User: Here are a TonB family protein from Bacteroidota and a 66-residue minibinder designed against it.

Target: MYLKKILMGLILGLGISLIANQAKAQETVQKQVEEMPVPPGGMEGFTKYMIENLKYPAAAKEANIQGMVMVTFVVRADGSVDTIEVLRGIGGGCDEEAVRVVAESGKWTPGKNGGKAVATQMTLPIQFKI

Starting binder: SIIERVYQYIMLGFNLQNPNFLDEGDKEAVREFLDEAIEELLESDEPEAHIFADFLEDFKEWLAQQ

The predicted pose of the binder on its target:
Amino acid sequence: MYLKKILMGLILGLGISLIANQAKAQETVQKQVEEMPVPPGGMEGFTKYMIENLKYPAAAKEANIQGMVMVTFVVRADGSVDTIEVLRGIGGGCDEEAVRVVAESGKWTPGKNGGKAVATQMTLPIQFKI
Amino acid sequence: SIIERVYQYIMLGFNLQNPNFLDEGDKEAVREFLDEAIEELLESDEPEAHIFADFLEDFKEWLAQQ
């Protein structure tokens, strides 16, 4: 009696999670769009966010590691950010910090083609300078 | 805005996966665009524009080292 309720709950939970994952995996990621994604607060607000939130890792500062970390990510049609990868890193914890600030940047306005929200691949240089 | 145009150019205009894949003509065009953008940003009264111009100077120097 209670075993059937537990089993039904597990099946429903797995089904919901699987459907959500499949929907995201089916989204076609565009490299070119008519309207580019816009971060929270616009591009000017994003500049301020980076200034206020980027943290220089102590190990990188002590080792005098400087440069740009090149990060790619996807802004989805719902404005969520995922698939964050480092294309070119500098090490010292900077690569992980660059990923963190992108991941924590908030919900973006999605890119658009033909007035329709689409998943868009972005490439962003992130500066670490002592 | 000029900030939007610069981000669009960087992210959509030349594919930065590896700048060593850009030929020297493409790299020069990027540097020329950045110089024009920096000049325009420095004419603005907005403090965010000047902060962004400083970032673009650093990005331009980074490109030259690639």

How does the binder sit?

Model: On its first and third helices. In the first, Ile3 and Tyr7 meet target Met43, while Gln8, Met11 and Leu12 surround target Met36. In the third, Phe55, Phe59 and Trp62 cover the target's strand residues Met68, Met70, Pro125 and Gln127, and Asp58 forms a salt bridge with its Lys129. All structures and outcomes here are computed, with no experimental confirmation.

User: Comment on whether changing the binder's glutamine 17 to valine and tryptophan 62 to leucine favours binding.

Model: Gln17, in a loop, has no steady contact; Trp62 rests on target Met68 and Met70. The pair disfavours predicted binding, and no reliable pose emerges. Leucine may cover too little of those methionines, though neither substitution is isolated.

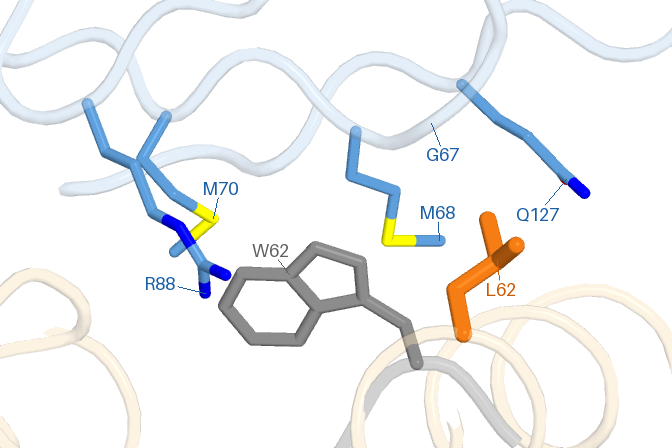
Tryptophan 62 to leucine near target Met68 and Met70, with the old side chain gray, the new orange and target residues blue. Dashes in these pictures mark polar contacts in a single prediction; the text follows the consensus of the predictions, so the two can differ.

User: What's the verdict on isoleucine 10 to alanine with lysine 27 to arginine?

Model: These sit in the first and second helices, without steady target contacts. Neutral: predicted binding is about unchanged. The replacements make none either, which probably explains the tolerance.

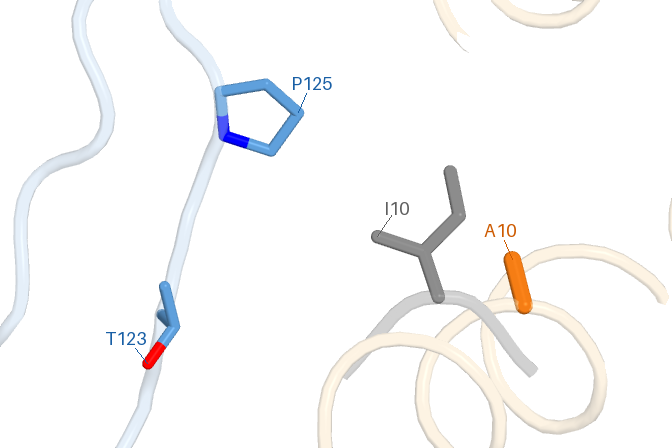
Isoleucine 10 to alanine near target Thr123 and Pro125.

User: What do phenylalanine 55 to isoleucine and tryptophan 62 to alanine do to affinity?

Model: Phe55 lies against target Met68, Pro125 and Gln127, and Trp62 against Met68 and Met70. Predicted affinity falls, with no dependable placement. Removing both rings probably leaves this hydrophobic patch poorly covered.

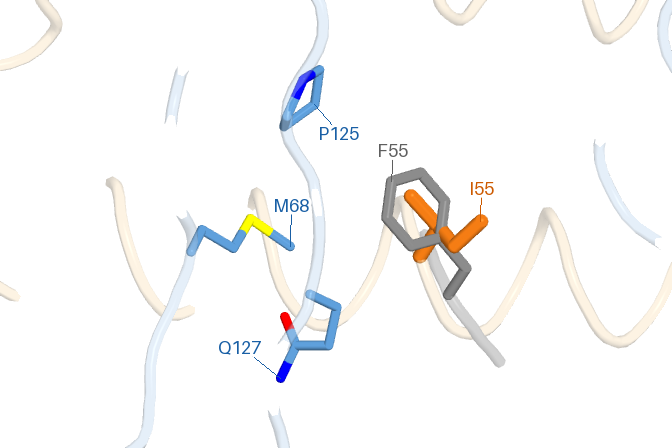
Phenylalanine 55 to isoleucine, overlaid on the earlier pose, with target Met68, Pro125 and Gln127.

User: How does leucine 12 to phenylalanine with phenylalanine 59 to alanine stack up against the parent sequence?

Model: Leu12 touches target Met36; Phe59 touches Met68 and Pro125. The mutant is predicted to fall behind, and its pose is uncertain. A cavity at 59 or crowding at 12 could be responsible.

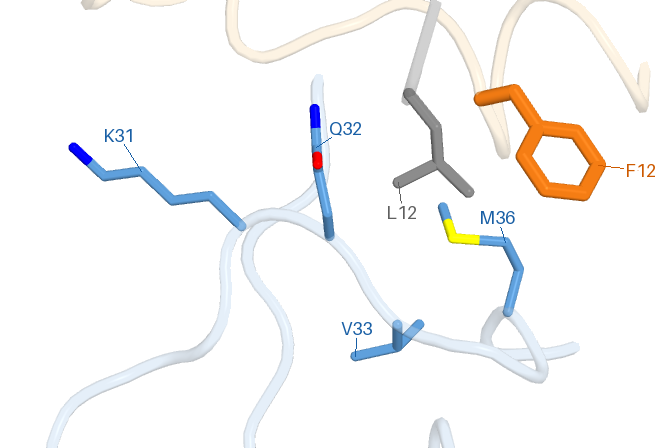
Leucine 12 to phenylalanine near target Val33 and Met36.

User: I'm tempted to drop tyrosine 7 to tryptophan with leucine 12 to lysine. Would I miss a better binder?

Model: Tyr7 contacts target Met43, and Leu12 Met36. Yes, keep it: predicted binding is far better, making this the parent sequence. Trp7 hydrogen-bonds to the target's Pro37 backbone and nestles among Pro39, Met43, Trp108, Met122 and Leu124. Lys12 keeps Met36 and bonds to the target's Glu34 backbone. Both combine a greasy surface with a hydrogen-bond donor, which seems to suit this loop, so the credit can't be divided.

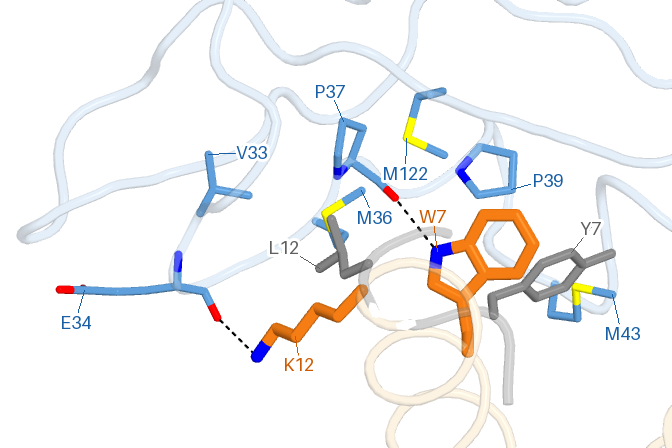
Tyrosine 7 to tryptophan and leucine 12 to lysine, with target Glu34, Met36, Pro37 and Met43.

User: Comment on whether glutamate 48 to leucine with glutamine 66 to asparagine favours binding.

Model: Glu48, in the third helix, sits against the like-charged target Glu44; terminal Gln66 grazes target Arg88. They disfavour modelled binding. Both replacements keep those contacts, while Trp62 loses target Gly67. Removing a repulsion might be expected to help, so the contacts leave this largely unexplained.

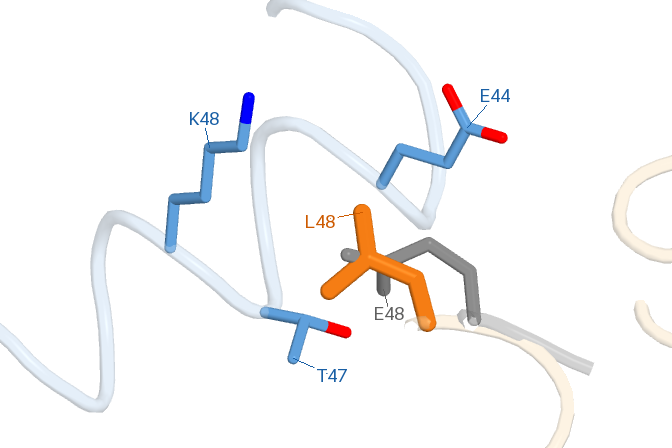
Glutamate 48 to leucine near target Glu44, Thr47 and Lys48.

User: What's the verdict on leucine 16 to alanine with glutamine 66 to lysine?

Model: Leu16 leans on target Gln32, and Gln66 brushes Arg88. Neutral, with predicted binding about the same. Ala16 only skims Gln32 and Lys66 has no steady partner, suggesting both contacts are peripheral.

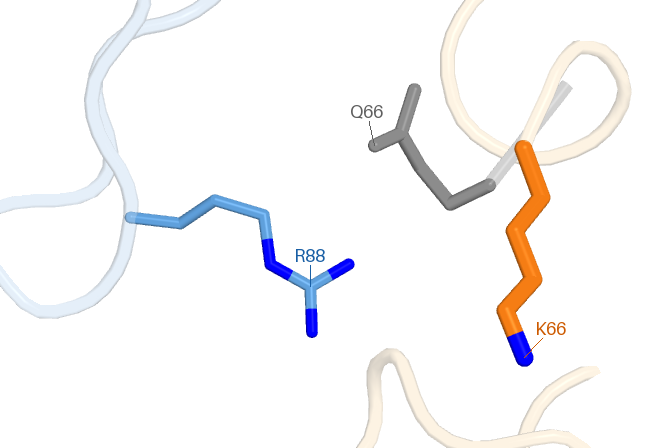
Glutamine 66 to lysine near target Arg88.

User: What do glutamine 8 to phenylalanine and methionine 11 to threonine do to affinity?

Model: Gln8 touches target Glu35 and Met36, bonding to the latter's backbone; Met11 spans Met36, Met122 and Leu124. They lower predicted affinity. Both replacements retain only Met36, and Trp7 loses its backbone bond. Phenylalanine cannot make glutamine's bond, and threonine is probably too short to reach the strand.

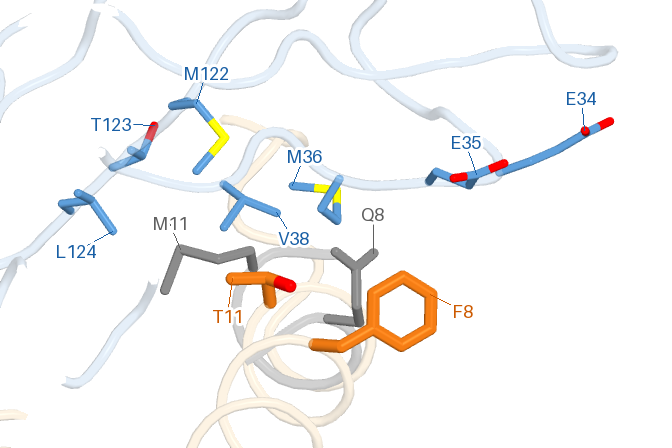
Glutamine 8 to phenylalanine and methionine 11 to threonine, with target Met36, Met122 and Leu124.

User: How does leucine 22 to asparagine with aspartate 23 to isoleucine compare with the parent sequence?

Model: In this binder loop, Leu22 grazes target Arg88 and Asp23 has no steady contact. The mutant trails in predicted binding. Neither replacement engages the target, and Asn15 and Phe59 lose target Lys31 and Met70 respectively. The effect may be indirect, through loop shape.

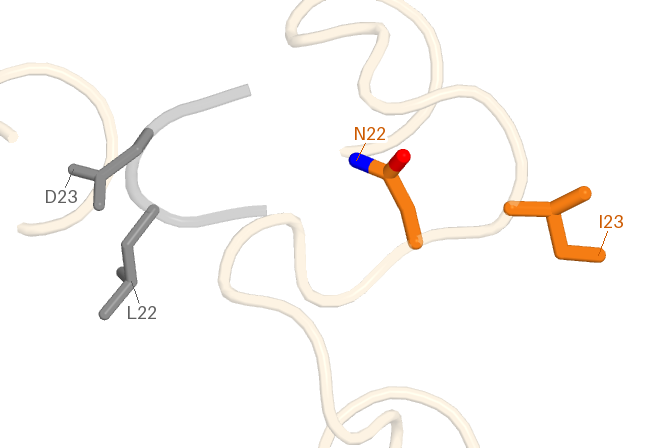
Leucine 22 to asparagine and aspartate 23 to isoleucine, with the old binder overlaid on the new pose.

User: Would skipping tryptophan 7 to phenylalanine with glutamine 8 to methionine mean missing a better binder?

Model: Trp7 fills the pocket by target Pro39 and Trp108; it and Gln8 bond to the target's loop backbone. No, predicted binding declines sharply. Phe7 keeps only Met43, Met122 and Leu124, and Met8 only Met36. Both bonds vanish, as does Lys12's, suggesting that hydrophobic contact alone holds this loop poorly.

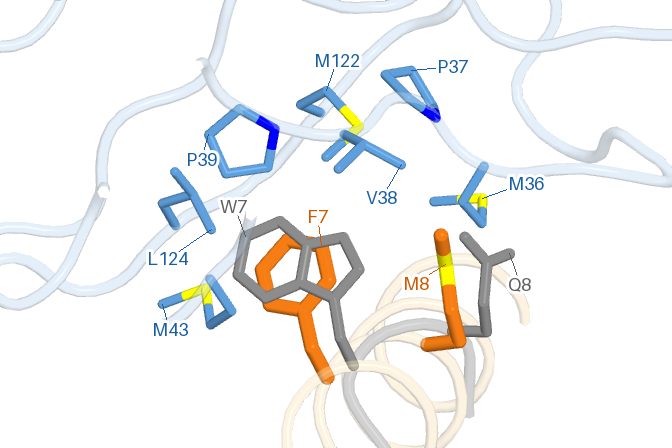
Tryptophan 7 to phenylalanine and glutamine 8 to methionine, with target Met36, Pro37, Pro39 and Met43.

User: Comment on whether phenylalanine 14 to arginine with leucine 16 to arginine favours binding.

Model: Phe14 covers target Thr123 and Pro125; Leu16 meets Gln32. The pair disfavours predicted binding. The pose shifts: Arg14 finds no steady partner, Arg16 makes a backbone hydrogen bond with target Lys31, and Trp7 loses Pro37, Pro39 and Trp108. A charge probably suits the proline surface poorly.

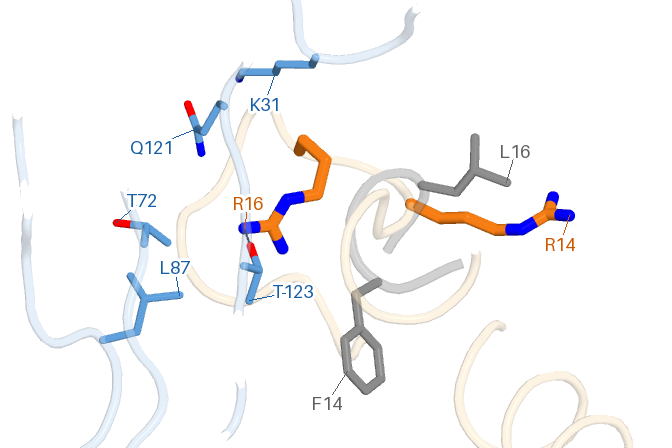
Phenylalanine 14 and leucine 16 to arginine near target Lys31 and Thr123, with the old binder overlaid on the new pose.

User: What's the verdict on leucine 16 to threonine with aspartate 58 to tyrosine?

Model: Leu16 touches target Gln32; Asp58 hydrogen-bonds to Gln127 and pairs with Lys129. Strongly unfavourable, with much weaker predicted binding and no trustworthy pose. Since 16 tolerates alanine, losing the aspartate's charge is the likelier cause.

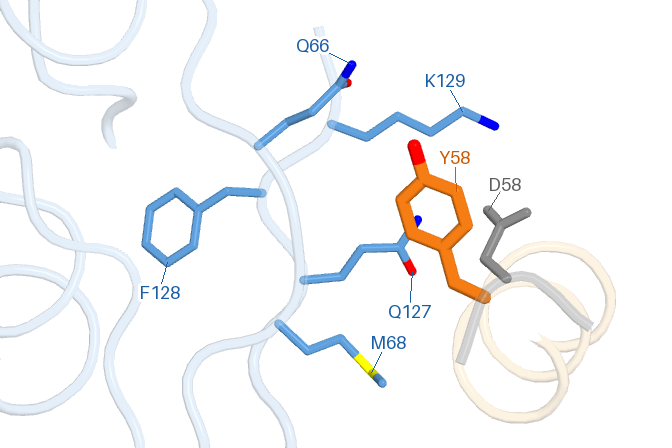
Aspartate 58 to tyrosine near target Gln127 and Lys129.

User: What do aspartate 23 to tyrosine and glutamate 48 to histidine do to affinity?

Model: Asp23 lacks a steady partner, and Glu48 adjoins target Glu44. Predicted affinity drops. Yet His48 keeps Glu44, while Tyr23 gains target Leu87 and Arg88, including a bond to the Leu87 backbone. Trp62 again loses Gly67, but the contacts offer no clear explanation.

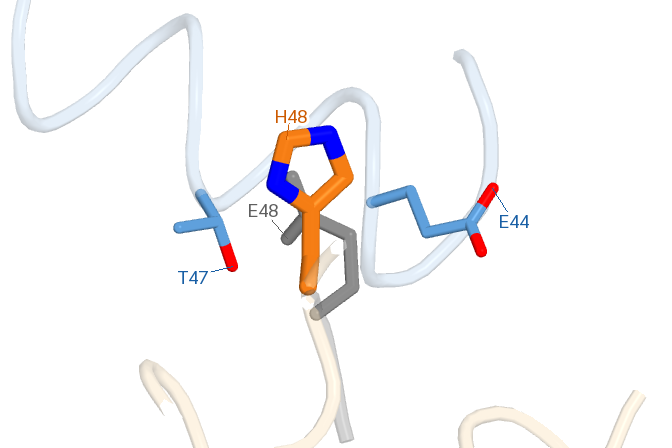
Glutamate 48 to histidine near target Glu44 and Thr47.

User: How does phenylalanine 14 to tyrosine with phenylalanine 52 to arginine stack up?

Model: Phe14 rests on target Thr123 and Pro125, and Phe52 on Met43. The mutant is predicted far behind the parent sequence, without a credible pose. Burying a charge beside Met43 is probably costly, though the added hydroxyl may contribute.

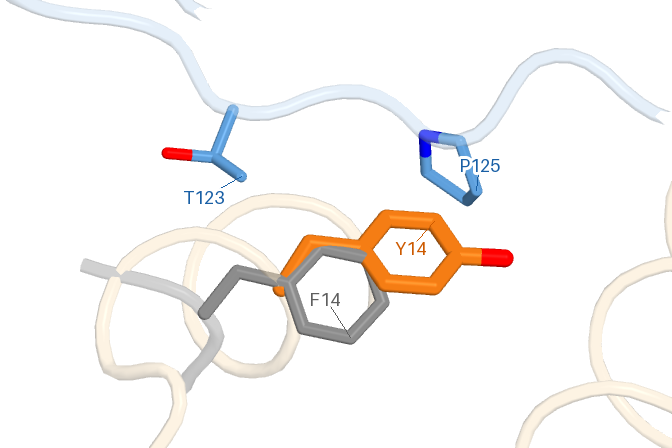
Phenylalanine 14 to tyrosine near target Thr123 and Pro125.

User: I'm tempted to drop lysine 12 to methionine with aspartate 58 to glutamate. Would I miss a better binder?

Model: Lys12 touches target Met36 and bonds to Glu34's backbone; Asp58 holds Gln127 and Lys129. No, drop it: modelled binding declines steeply and the placement is unreliable. Methionine lacks lysine's donor, and glutamate keeps the charge but may overreach.

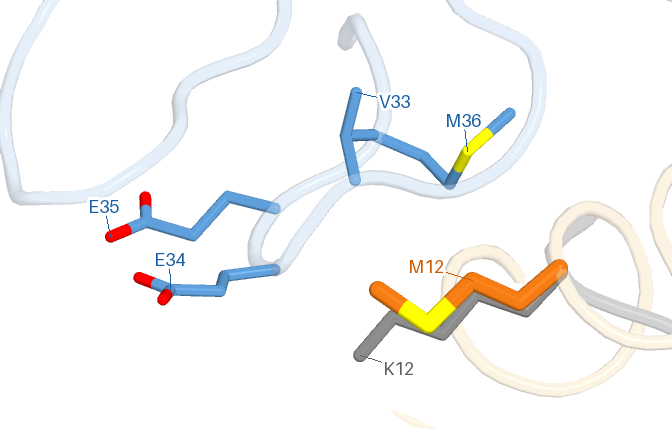
Lysine 12 to methionine, overlaid on the earlier pose, with target Glu34 and Met36.

User: Comment on whether valine 6 to threonine with glutamine 17 to leucine favours binding.

Model: Neither original residue steadily touches the target. The pair strongly favours predicted binding and becomes the parent sequence. Thr6 merely grazes target Met43, and Leu17 has no steady contact. However, Asn15 gains hydrogen bonds to target Thr123's backbone and side chain, while Trp7 gives up Met122 and Leu124. The first helix may be seated better, an indirect effect.

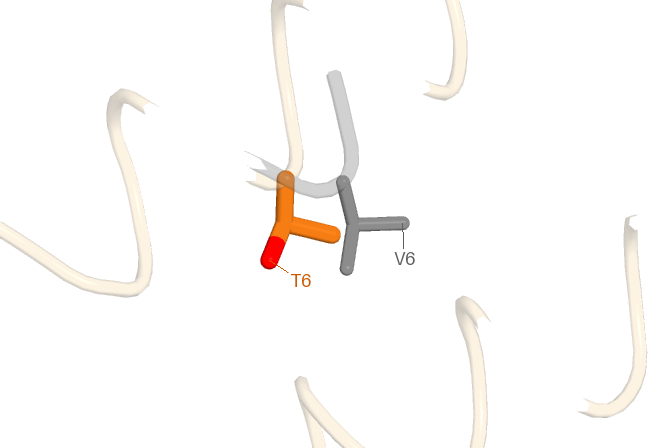
Valine 6 to threonine, with no target residue close enough to draw.

User: What's the verdict on isoleucine 10 to leucine with leucine 16 to glutamine?

Model: Ile10 brushes target Met43, and Leu16 Gln32. Favourable: predicted binding improves, and this becomes the parent sequence. The same faint contacts remain, so they don't explain it. Leucine's helix preference or a polar group at the rim might help.

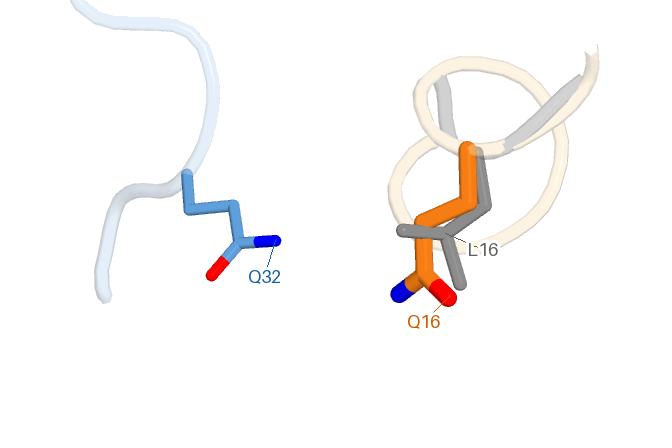
Leucine 16 to glutamine near target Gln32.

User: What do phenylalanine 14 to isoleucine and asparagine 15 to arginine do to affinity?

Model: Phe14 covers target Thr123 and Pro125; Asn15 hydrogen-bonds with Lys31, Gln121 and Thr123. Predicted affinity falls greatly. Ile14 keeps both partners, but Arg15 bonds only to Lys31 and lies against Met36. Losing the compact amide's link between target loop and strand is the likelier cause.

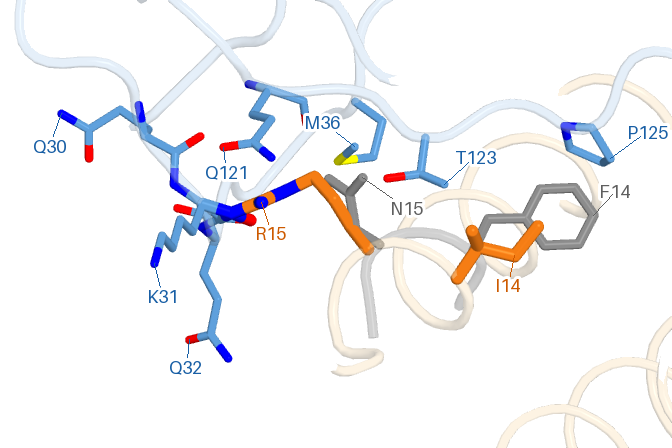
Phenylalanine 14 to isoleucine and asparagine 15 to arginine, with target Lys31, Gln121, Thr123 and Pro125.

User: How does lysine 12 to arginine with tryptophan 62 to aspartate compare with the parent sequence?

Model: Lys12 engages target Glu34 and Met36; Trp62 lies on Met68 and Arg88. It is predicted to lag far behind. Arg12 preserves lysine's contacts, but Asp62 touches only Gln127, and binder Pro19 loses target Met70 and Arg88. That points to the missing tryptophan, consistent with the other mutants at 62.

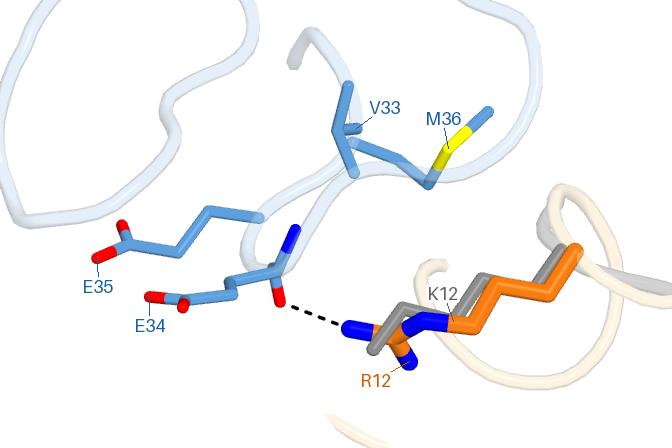
Lysine 12 to arginine near target Glu34 and Met36.

User: Which design comes out best?

Model: The one carrying Thr6, Trp7, Leu10, Lys12, Gln16 and Leu17. It is predicted to bind far better than the start, with a confidently modelled interface.

Final binder: SIIERTWQYLMKGFNQLNPNFLDEGDKEAVREFLDEAIEELLESDEPEAHIFADFLEDFKEWLAQQ

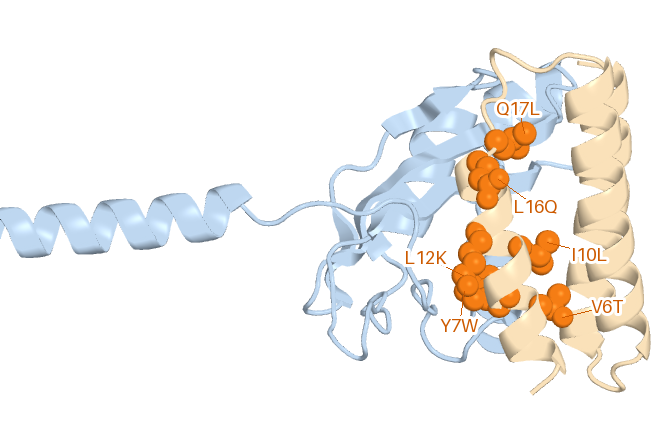
The final complex, with the target pale blue, the binder pale orange and side chains that differ from the start as orange spheres.

User: What does this target want from a binder?

Model: Substitutions come in pairs, so individual roles are inferred. On the binder's first helix, the predictions favour hydrogen bonds to exposed target backbone: Trp7 to Pro37, Gln8 to Met36, Lys12 to Glu34, and Asn15 to Lys31, Gln121 and Thr123. Between these, they favour a long hydrophobic Met11 reaching target Met122 and Leu124, and Phe14 over Pro125.

On the third helix, they favour large aromatics, with Phe52 on target Met43 and Phe55, Phe59 and Trp62 around Met68, plus a short acid, Asp58, facing Lys129. Binder positions 10, 16, 27 and 66 appear more forgiving, although Asp23 and Glu48 seem worth keeping for unclear reasons.

The predictions argue against shrinking those aromatics, putting charges on the hydrophobic patches, or trading backbone-bonding side chains for purely greasy ones.